Antibody Fv variants against 3-deoxy-D-manno-octulosonate 8-phosphate phosphatase

The target is 3-deoxy-D-manno-octulosonate 8-phosphate phosphatase from Cystobacterineae.

Target sequence: MNQDLESLKARVARLSVMIFDIDGTLTDGRIFWVPNSGWTQMYSVRDGMGIKRLQEVGIEVAAISGGDSLSAQMRMQSLGLRHVHFGSQDKVAHFEKLLGILNVSAENCGYMGDEVVDLPLLNAVGFSATVPEAPDEVRAQVHYVAQRAAGFGAAREVCEFILKHRTRSAPAT

Starting Fv: VH: QVQLQESGPGLVKPSQTLSLTCSFSGFSQSAGGIIMGWIRQPSGKGLEWLAHILLNGEKKYNPSLKSRLTISKDTSKNQVSLKITSVTAADTAVYFCAHIEFYQLYFDYWGQGTLVTVSS VL: DIQMTQSTSSLSASVGDRVTITCRASQSVKNYLNWYQQKPGKAVKLLIYYAKVLQSGVPSRFSGSGSGTDYTLTISSLQQEDFATYFCQQTNNYPFTFGQGTKLEIK

Here is the predicted structure of the unmutated complex.
Amino acid sequence: MNQDLESLKARVARLSVMIFDIDGTLTDGRIFWVPNSGWTQMYSVRDGMGIKRLQEVGIEVAAISGGDSLSAQMRMQSLGLRHVHFGSQDKVAHFEKLLGILNVSAENCGYMGDEVVDLPLLNAVGFSATVPEAPDEVRAQVHYVAQRAAGFGAAREVCEFILKHRTRSAPAT
Amino acid sequence: QVQLQESGPGLVKPSQTLSLTCSFSGFSQSAGGIIMGWIRQPSGKGLEWLAHILLNGEKKYNPSLKSRLTISKDTSKNQVSLKITSVTAADTAVYFCAHIEFYQLYFDYWGQGTLVTVSS
Amino acid sequence: DIQMTQSTSSLSASVGDRVTITCRASQSVKNYLNWYQQKPGKAVKLLIYYAKVLQSGVPSRFSGSGSGTDYTLTISSLQQEDFATYFCQQTNNYPFTFGQGTKLEIK
């Protein structure tokens, strides 16, 4: 994918929505068993802070996940996400529903995902990002590849890139 | 079929503590994935949100009553309870519990409500 | 706190009429605005969430619209069973707050 910085800036300047996959994007892809809670994952507080900072500037943050664990549900609620879909077998279909609900176009949305199954959605959005652990096929097709690892600040890095380069055309005060 | 049932004392004297319990059943999710909130309505007046507990255990209170409110849950009994200390006549209301959708936080199922009167 | 104002406290209409009920927030609630129906002695019912999404089982004559600070509930053809009090609620910010209600009376 063309990684021209000016092209990336233009893409993030249009964003009003940022969407995350969960497993392998906000987590490192490892799971462990917790009695009475089931399969659980680990999350980065740094990624959480990045998400909170996007929300503070008025960017809607959403999640579309193929998984549906209770720990992921609790994490998304703790981050204050208001548009979360779990158990997705067709992420593009859920994305299209979300566009209608939010009344935005695909070019106003970003998506960060980590697997081949994410490619249809990664190719549909105005700004696509992935993690360094993603397959070569995925990394080659997105606009932005994070340098930090999944579950260790990759999502924070993408959030910071969006914050740094989003629209700066606010009226002079 | 979703069922929510409030229970409370009916009559409470001023300065005492008002205790309410919401029992719920019929949800397809486990009790750990269920959020119940408390809302009240004084006679002939509007609705006032009081409290709920988020999935991670974080408690949210209406700041106008925060120092007097205590919310707790017992997932083994499918119950959420509310206490209001130091009650006055202004606390006379119908008290509702309601299920809260945990992302967009709309209140999709409500109990029938229980009247609590604060009177000498 | 975000104040929710329903400017009309009581409204009379006839069966078959198109009825609109308005709700204004003291600041933007970003479409995190719900509508509820309350009938005496009955549980409150959710009609609309996220400003415009119809709750399952609610008749299609109900619809919601608006954005930012101004929101509207519309009943396209009023039915006998629609006699009730209608409340808006914002869930954008804590504390969650309700409008004072609009009582719909059928002539």
């Amino acid at each position: 994918m063309n990684q021209d910085l000016e092209s990336l800036k233009a893409r993030v300047a249009r964003l009003s929505v940022m969407i995350f996959d969960i497993d392998g994007t906000l987590t490192d892809g490892r799971i462990f068993w917790v009695p009475n809670s089931g399969w659980t994952q680990m999350y980065s507080v740094r990624d959480g802070m990045g998400i909170k900072r996007l929300q503070e500037v008025g960017i809607e943050v959403a999640a579309i996940s193929g998984g549906d664990s209770l720990s992921a549900q609790m994490r998304m609620q703790s981050l204050g996400l208001r548009h979360v879909h779990f158990g997705s077998q067709d992420k593009v279909a859920h994305f299209e529903k979300l566009l209608g609900i939010l009344n935005v176009s695909a070019e106003n949305c970003g998506y960060m995902g980590d697997e081949v199954v994410d490619l249809p959605l990664l190719n549909a959005v105005g700004f696509s990002a992935t993690v360094p652990e993603a397959p070569d096929e995925v990394r080659a097709q997105v606009h932005y590849v994070a340098q930090r690892a999944a579950g260790f600040g990759a999502a924070r890095e993408v959030c910071e890139f969006i914050l740094k380069h989003r629209t700066r055309s606010a009226p002079a005060t | 079929q979703v069922q929510l049932q409030e229970s409370g004392p009916g009559l409470v004297k001023p300065s005492q503590t008002l205790s309410l319990t919401c029992s719920f059943s019929g949800f397809s999710q486990s009790a750990g994935g269920i959020i119940m909130g408390w809302i009240r309505q004084p006679s002939g007046k509007g609705l006032e949100w009081l409290a709920h507990i988020l999935l991670n255990g974080e408690k949210k209170y209406n700041p106008s009553l925060k120092s007097r409110l205590t919310i707790s849950k017992d997932t083994s009994k499918n119950q959420v309870s509310l206490k209001i200390t130091s009650v006055t006549a202004a606390d006379t209301a119908v008290y509702f519990c309601a299920h809260i959708e945990f992302y967009q936080l709309y209140f999709d199922y409500w109990g029938q409500g229980t009247l609590v009167t604060v009177s000498s | 706190d975000i104040q929710m104002t329903q400017s009309t406290s009581s409204l009379s209409a006839s069966v078959g009429d198109r009825v609109t009920i308005t709700c204004r927030a003291s600041q933007s609630v970003k479409n995190y605005l719900n509508w509820y129906q309350q009938k005496p002695g009955k549980a409150v019912k959710l009609l609309i969430y996220y400003a415009k999404v119809l709750q399952s089982g609610v008749p299609s004559r109900f619809s919601g619209s608006g954005s930012g600070t101004d929101y509207t509930l519309t009943i396209s053809s009023l039915q006998q069973e629609d006699f009730a009090t209608y409340f808006c609620q914002q869930t954008n910010n804590y504390p969650f707050t309700f409008g004072q209600g609009t009582k719909l009376e059928i002539k």

None of these binders has been made or assayed; all structures and outcomes are computed predictions.

Step 1. H:L55→T, in CDR-H2, underperforms the starting design in silico. (H: and L: mark the antibody's heavy and light chains, each numbered sequentially; target residues have no prefix.) Leucine rests against M74 and Q77 on a target helix and hydrogen-bonds to Q77 through its backbone. Threonine also hydrogen-bonds to Q77 but loses the packing, and a new contact between H:F102 and Q77 does not compensate. This helix face probably suits a longer, nonpolar side chain. Leucine stays.

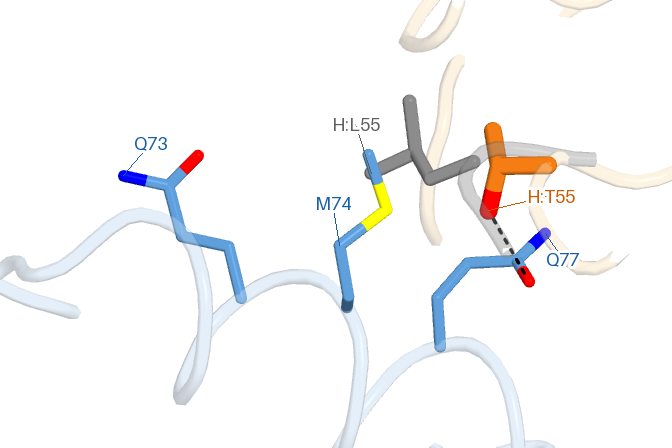
H:L55→T beside Q73, M74 and Q77, with the old side chain in gray, the new one in orange and target residues in blue. Only one of the repeated predictions is pictured each time, with dashes for its possible hydrogen bonds; the text counts only contacts that most of the models share.

Step 2. With L:Y50→G in CDR-L2, the design underperforms the start. The tyrosine ring covers H83, I101 and L102, whereas glycine makes no lasting contact with the target. H:Q104 and L:Y32 pick up packing against H83, but nothing replaces the ring at I101 and L102. Uncovering that hydrophobic patch is the likely cost, and the substitution is dropped.

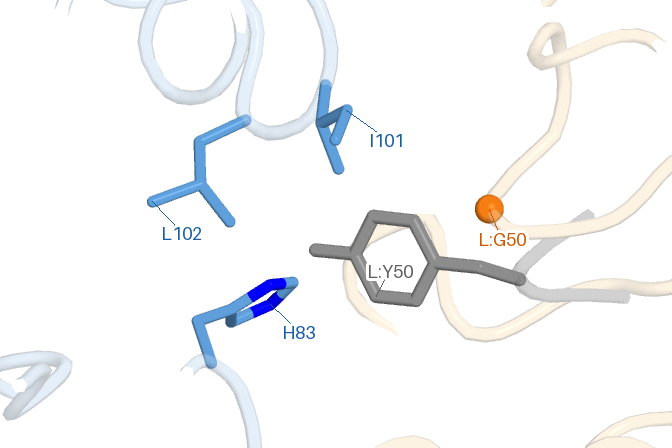
L:Y50→G with target residues H83, I101 and L102.

Step 3. The CDR-L1 substitution L:Y32→E underperforms the start by a wide margin. Tyrosine hydrogen-bonds to E60 and H83 while lying against R82. The variant cannot be placed reliably on the target, so its contacts are unknown. Plausibly, losing the ring and bringing a negative charge near E60 both hurt. Tyrosine is retained.

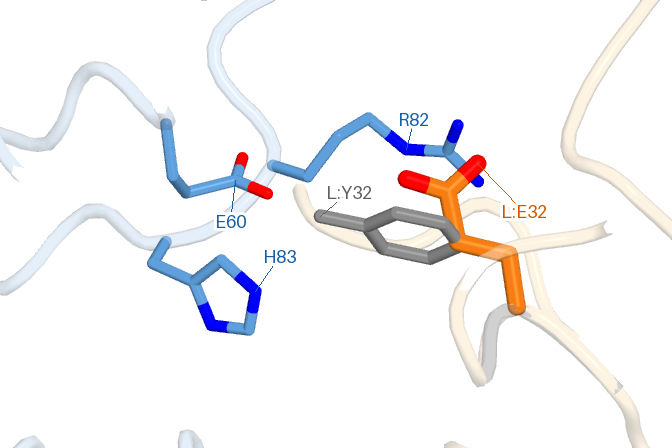
L:Y32→E, with the variant laid onto the earlier design's pose, near E60, R82 and H83.

Step 4. Together, H:G32→P in CDR-H1 and H:N56→D in CDR-H2 outperform the start in silico. Neither glycine nor proline holds a steady target contact, and aspartate only grazes M74, Q77 and S78, as asparagine does. The contacts do not explain the gain. Proline may stiffen its loop, but neither substitution can be credited separately. Both are carried forward in the best design so far.

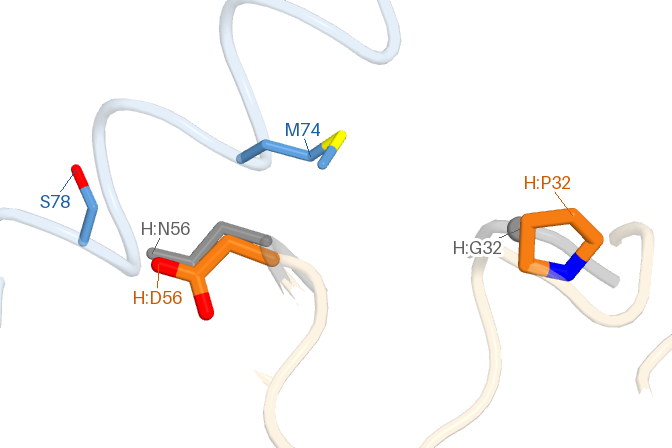
H:G32→P and H:N56→D with target residues M74 and S78.

Step 5. H:Y103→F, in CDR-H3, outperforms the best design so far. Tyrosine sits among M76, Q77, R82, V84 and F86, with its hydroxyl bonded to the backbone of Q73. Phenylalanine trades that bond for packing against Q73 and keeps the other contacts, including a main-chain hydrogen bond to R82. Nearby, H:Q104 gains a hydrogen bond to the R82 backbone and H:L105 settles against R82. The largely nonpolar pocket seems better suited to a ring without a hydroxyl. The substitution is kept.

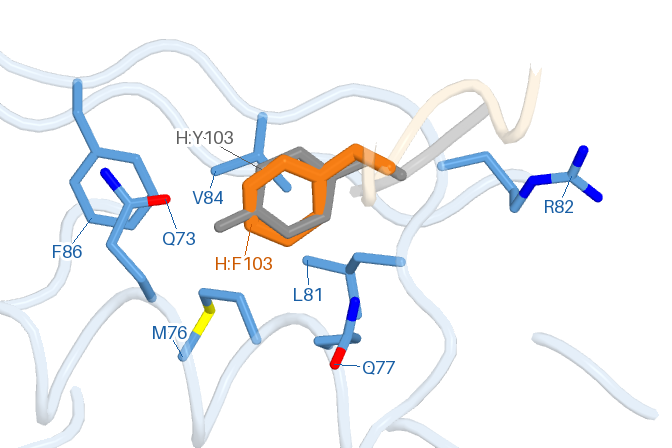
H:Y103→F among Q73, M76, Q77, L81, R82, V84 and F86.

Step 6. Back in CDR-H2, H:L55→V underperforms the best design so far. Leucine now spans Q73, M74 and Q77. Valine retains M74 and Q77, along with the backbone hydrogen bond, but misses Q73, and neighbouring H:L54 loses its contact with Q77. Since valine and threonine are both shorter and β-branched, leucine's reach and shape probably matter beyond hydrophobicity alone. Leucine remains.

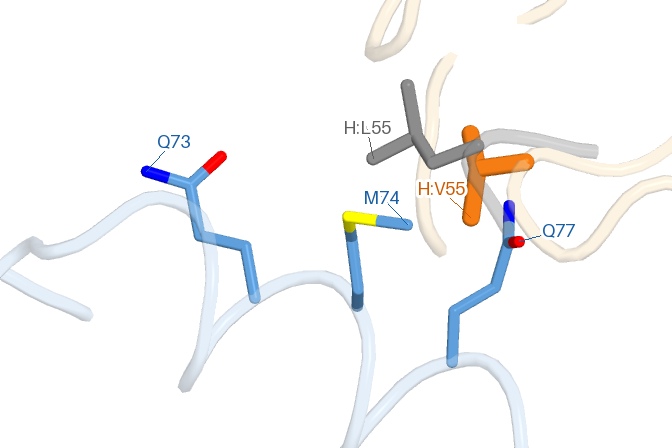
H:L55→V beside Q73, M74 and Q77.

Step 7. In CDR-H3, H:F103→H greatly underperforms in silico. Histidine still lies against M76, Q77, R82 and V84, preserves the main-chain bond to R82 and adds a hydrogen bond to the backbone of target residue L81. However, it loses phenylalanine's contacts with Q73 and F86. As the comparison with tyrosine also suggests, filling this pocket with a nonpolar ring appears to be worth more than a side-chain hydrogen bond. Phenylalanine stays.

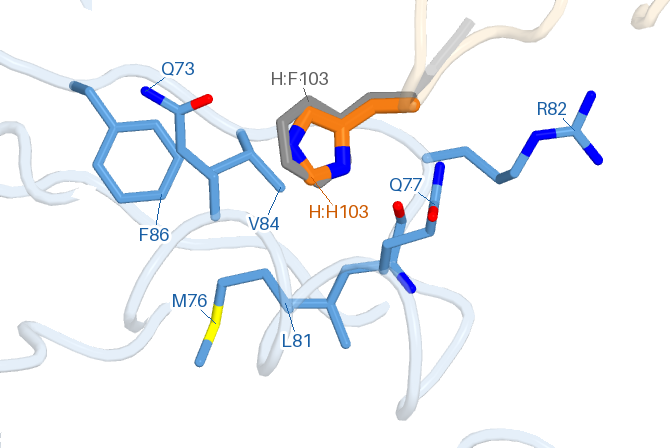
H:F103→H among Q73, M76, Q77, L81, R82, V84 and F86.

Step 8. The variant carrying L:T91→H in CDR-L3 heavily underperforms the best design so far. Threonine hydrogen-bonds to R82 through both backbone and side chain; histidine keeps only the backbone bond. H:F103 and H:Q104 also lose their main-chain bonds to R82, although H:Q104 gains packing there, and H:L54 parts from Q77. The bulkier ring likely disturbs the way the loops close around the arginine. The substitution is set aside.

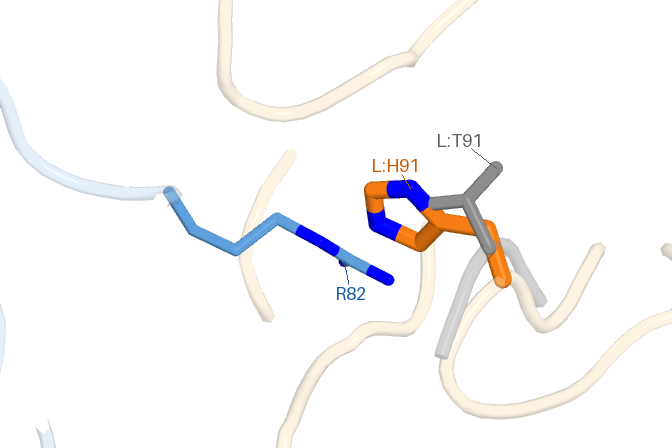
L:T91→H next to target residue R82.

Step 9. L:Y50→F performs on a par with the best design so far. Phenylalanine covers H83, I101 and L102 from CDR-L2 just as tyrosine does. Taken with the glycine variant, this suggests that the ring does the work and the hydroxyl is dispensable. With no predicted gain, tyrosine is retained.

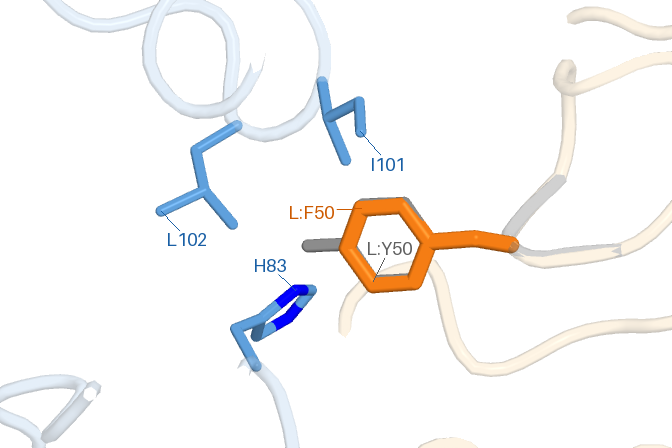
L:Y50→F with target residues H83, I101 and L102.

Step 10. Pairing H:Q104→T in CDR-H3 with L:T91→V in CDR-L3 leaves performance about unchanged in silico. H:T104 preserves glutamine's hydrogen bonds with R82 but not the one to H83. L:V91 keeps its backbone bond to R82 and, having no hydroxyl, loses the side-chain bond. Unless the substitutions offset each other, the lost bonds contribute little, which points to bulk as histidine's problem in step 8. Neither is carried forward.

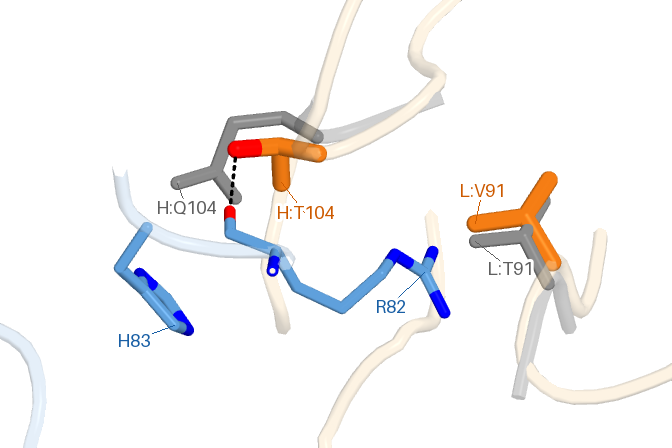
H:Q104→T and L:T91→V around R82 and H83.

Step 11. H:P32→R, in CDR-H1, roughly matches the best design so far. Proline only brushes target residue L70, while arginine packs against it and hydrogen-bonds to the backbone of N36. The added contacts bring no predicted advantage, perhaps because ordering and partly desolvating a long, charged side chain costs as much as they return. Proline stays.

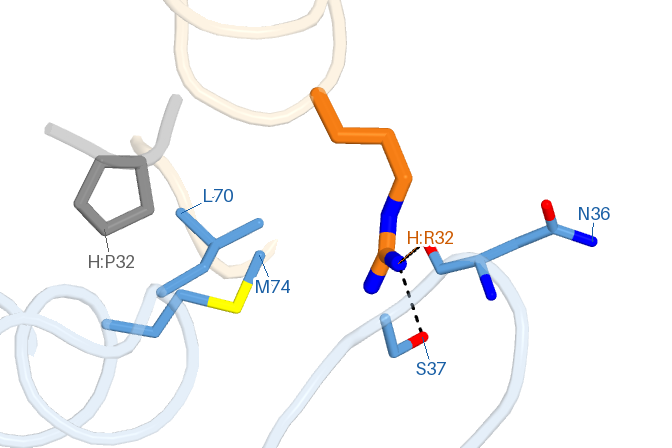
H:P32→R, with the old binder laid onto the new pose, near N36, S37, L70 and M74.

Step 12. With L:Y32→L in CDR-L1, the design underperforms by a large margin. Leucine cannot make tyrosine's hydrogen bonds to E60 and H83, and it scarcely reaches R82. The losses spread to the heavy chain: H:L55 leaves M74, H:F103 leaves Q73, and H:Q104 loses its main-chain bond to R82. Hydrophobic bulk alone seems insufficient where tyrosine offers both a flat ring and a polar tip. The substitution is dropped.

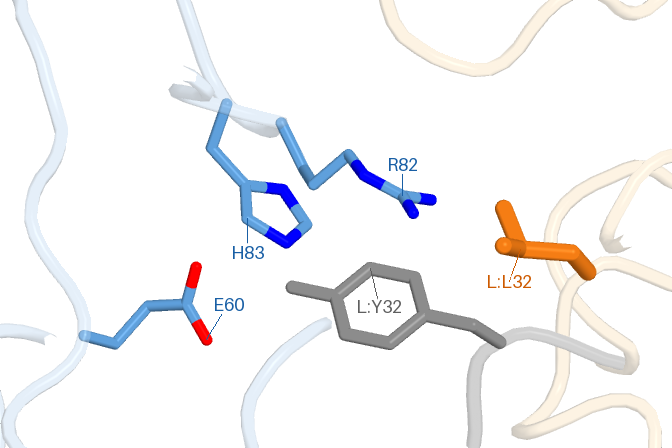
L:Y32→L near E60, R82 and H83.

Step 13. The CDR-H3 substitution H:F102→P outperforms the best design so far in silico. Phenylalanine leans on Q73 and bonds to Q77 through its backbone; proline keeps only the backbone bond. The contacts alone do not account for the improvement. One possibility is that proline, by restricting the main chain, holds the loop in a shape that presents H:F103 to its pocket. It is carried forward.

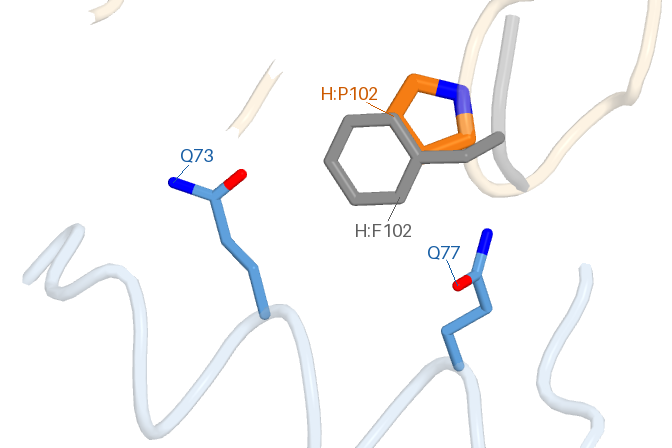
H:F102→P beside Q73 and Q77.

Step 14. H:L54→F, in CDR-H2, underperforms the best design so far. Either side chain lies against Q77, but with phenylalanine the backbone hydrogen bond from H:P102 to Q77 disappears. The larger ring reaches no new target residue and may nudge Q77 or CDR-H3 out of register. Leucine is retained.

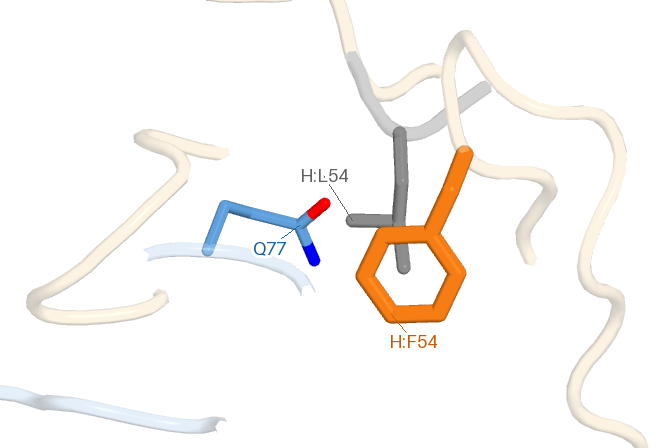
H:L54→F next to target residue Q77.

Step 15. Combined, H:L105→K in CDR-H3 and L:Y32→V in CDR-L1 strongly underperform in silico. Lysine gives up leucine's packing against R82 and merely skims Q77. Valine still touches R82 but lacks tyrosine's bonds to E60 and H83. H:F103 and H:Q104 lose their main-chain bonds to R82, and H:Q104 its bond to H83. New packing from H:Q104 and a hydrogen bond from L:N92, both to R82, do not make up the difference. Losing the tyrosine would fit steps 3 and 12, but the lysine's share cannot be separated. Neither is kept.

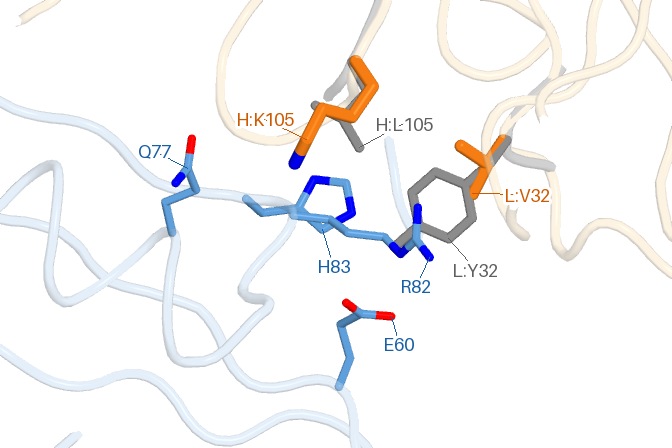
H:L105→K and L:Y32→V with E60, Q77, R82 and H83.

Step 16. H:Q104→L comes out about level with the best design so far. Leucine keeps this CDR-H3 position's main-chain bond to R82 and packs against that residue, in place of glutamine's side-chain bonds to H83 and the R82 backbone. Elsewhere, L:K52 loses its contacts with G100 and I101, and L:V53 its contact with I101. In line with step 10, the backbone appears to matter more here than the side chain. Glutamine stays.

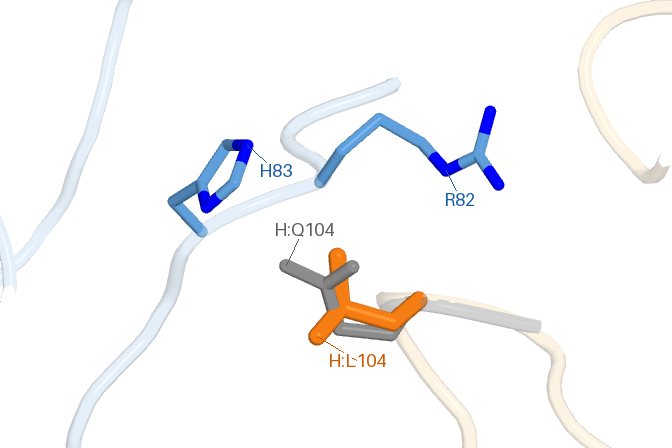
H:Q104→L beside R82 and H83.

The best design overall is the one from step 13, carrying H:G32→P, H:N56→D, H:F102→P and H:Y103→F with an unchanged light chain. It far outperforms the start in silico, and its interface is predicted with confidence.

Final Fv: VH: QVQLQESGPGLVKPSQTLSLTCSFSGFSQSAPGIIMGWIRQPSGKGLEWLAHILLDGEKKYNPSLKSRLTISKDTSKNQVSLKITSVTAADTAVYFCAHIEPFQLYFDYWGQGTLVTVSS VL: DIQMTQSTSSLSASVGDRVTITCRASQSVKNYLNWYQQKPGKAVKLLIYYAKVLQSGVPSRFSGSGSGTDYTLTISSLQQEDFATYFCQQTNNYPFTFGQGTKLEIK

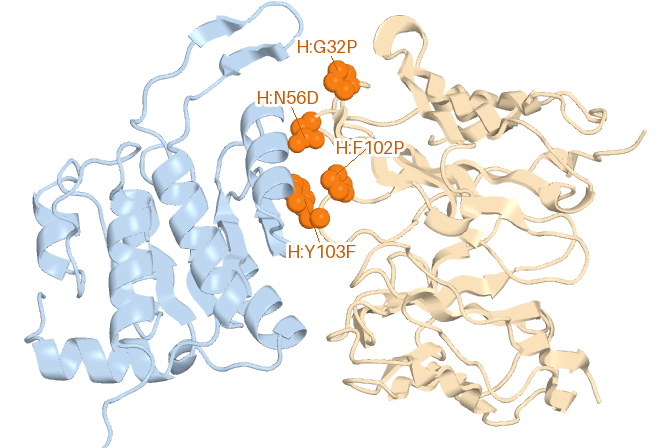
The whole final complex, with the target in pale blue, the binder in pale orange and the side chains that differ from the start as orange spheres.

Against this target, the predictions favor a binder that fills the pocket lined by M76, V84 and F86 and surrounds the adjacent R82. The pocket is best served by a nonpolar aromatic ring at H:103, with phenylalanine ahead of tyrosine and far ahead of histidine. R82 is held by the backbones of H:103, H:104 and L:91, with H:L105 alongside. L:91 appears to need a compact side chain such as threonine or valine. At L:32, the predictions strongly favor tyrosine, which lies against R82 while bonding to E60 and H83.

On the helix bearing Q73, M74 and Q77, they favor leucines at H:54 and H:55 and proline at H:102, preserving the backbone bonds to Q77. The patch formed by H83, I101 and L102 calls for an aromatic ring at L:50, either tyrosine or phenylalanine. H:P32 and H:D56 help as a pair for reasons that remain unclear, and H:32 and H:104 tolerate quite different side chains.

The changes to avoid, by these predictions, are acidic or aliphatic residues at L:32, histidine at H:103, bulky rings at L:91 or H:54, short β-branched residues at H:55, and removal of the ring at L:50.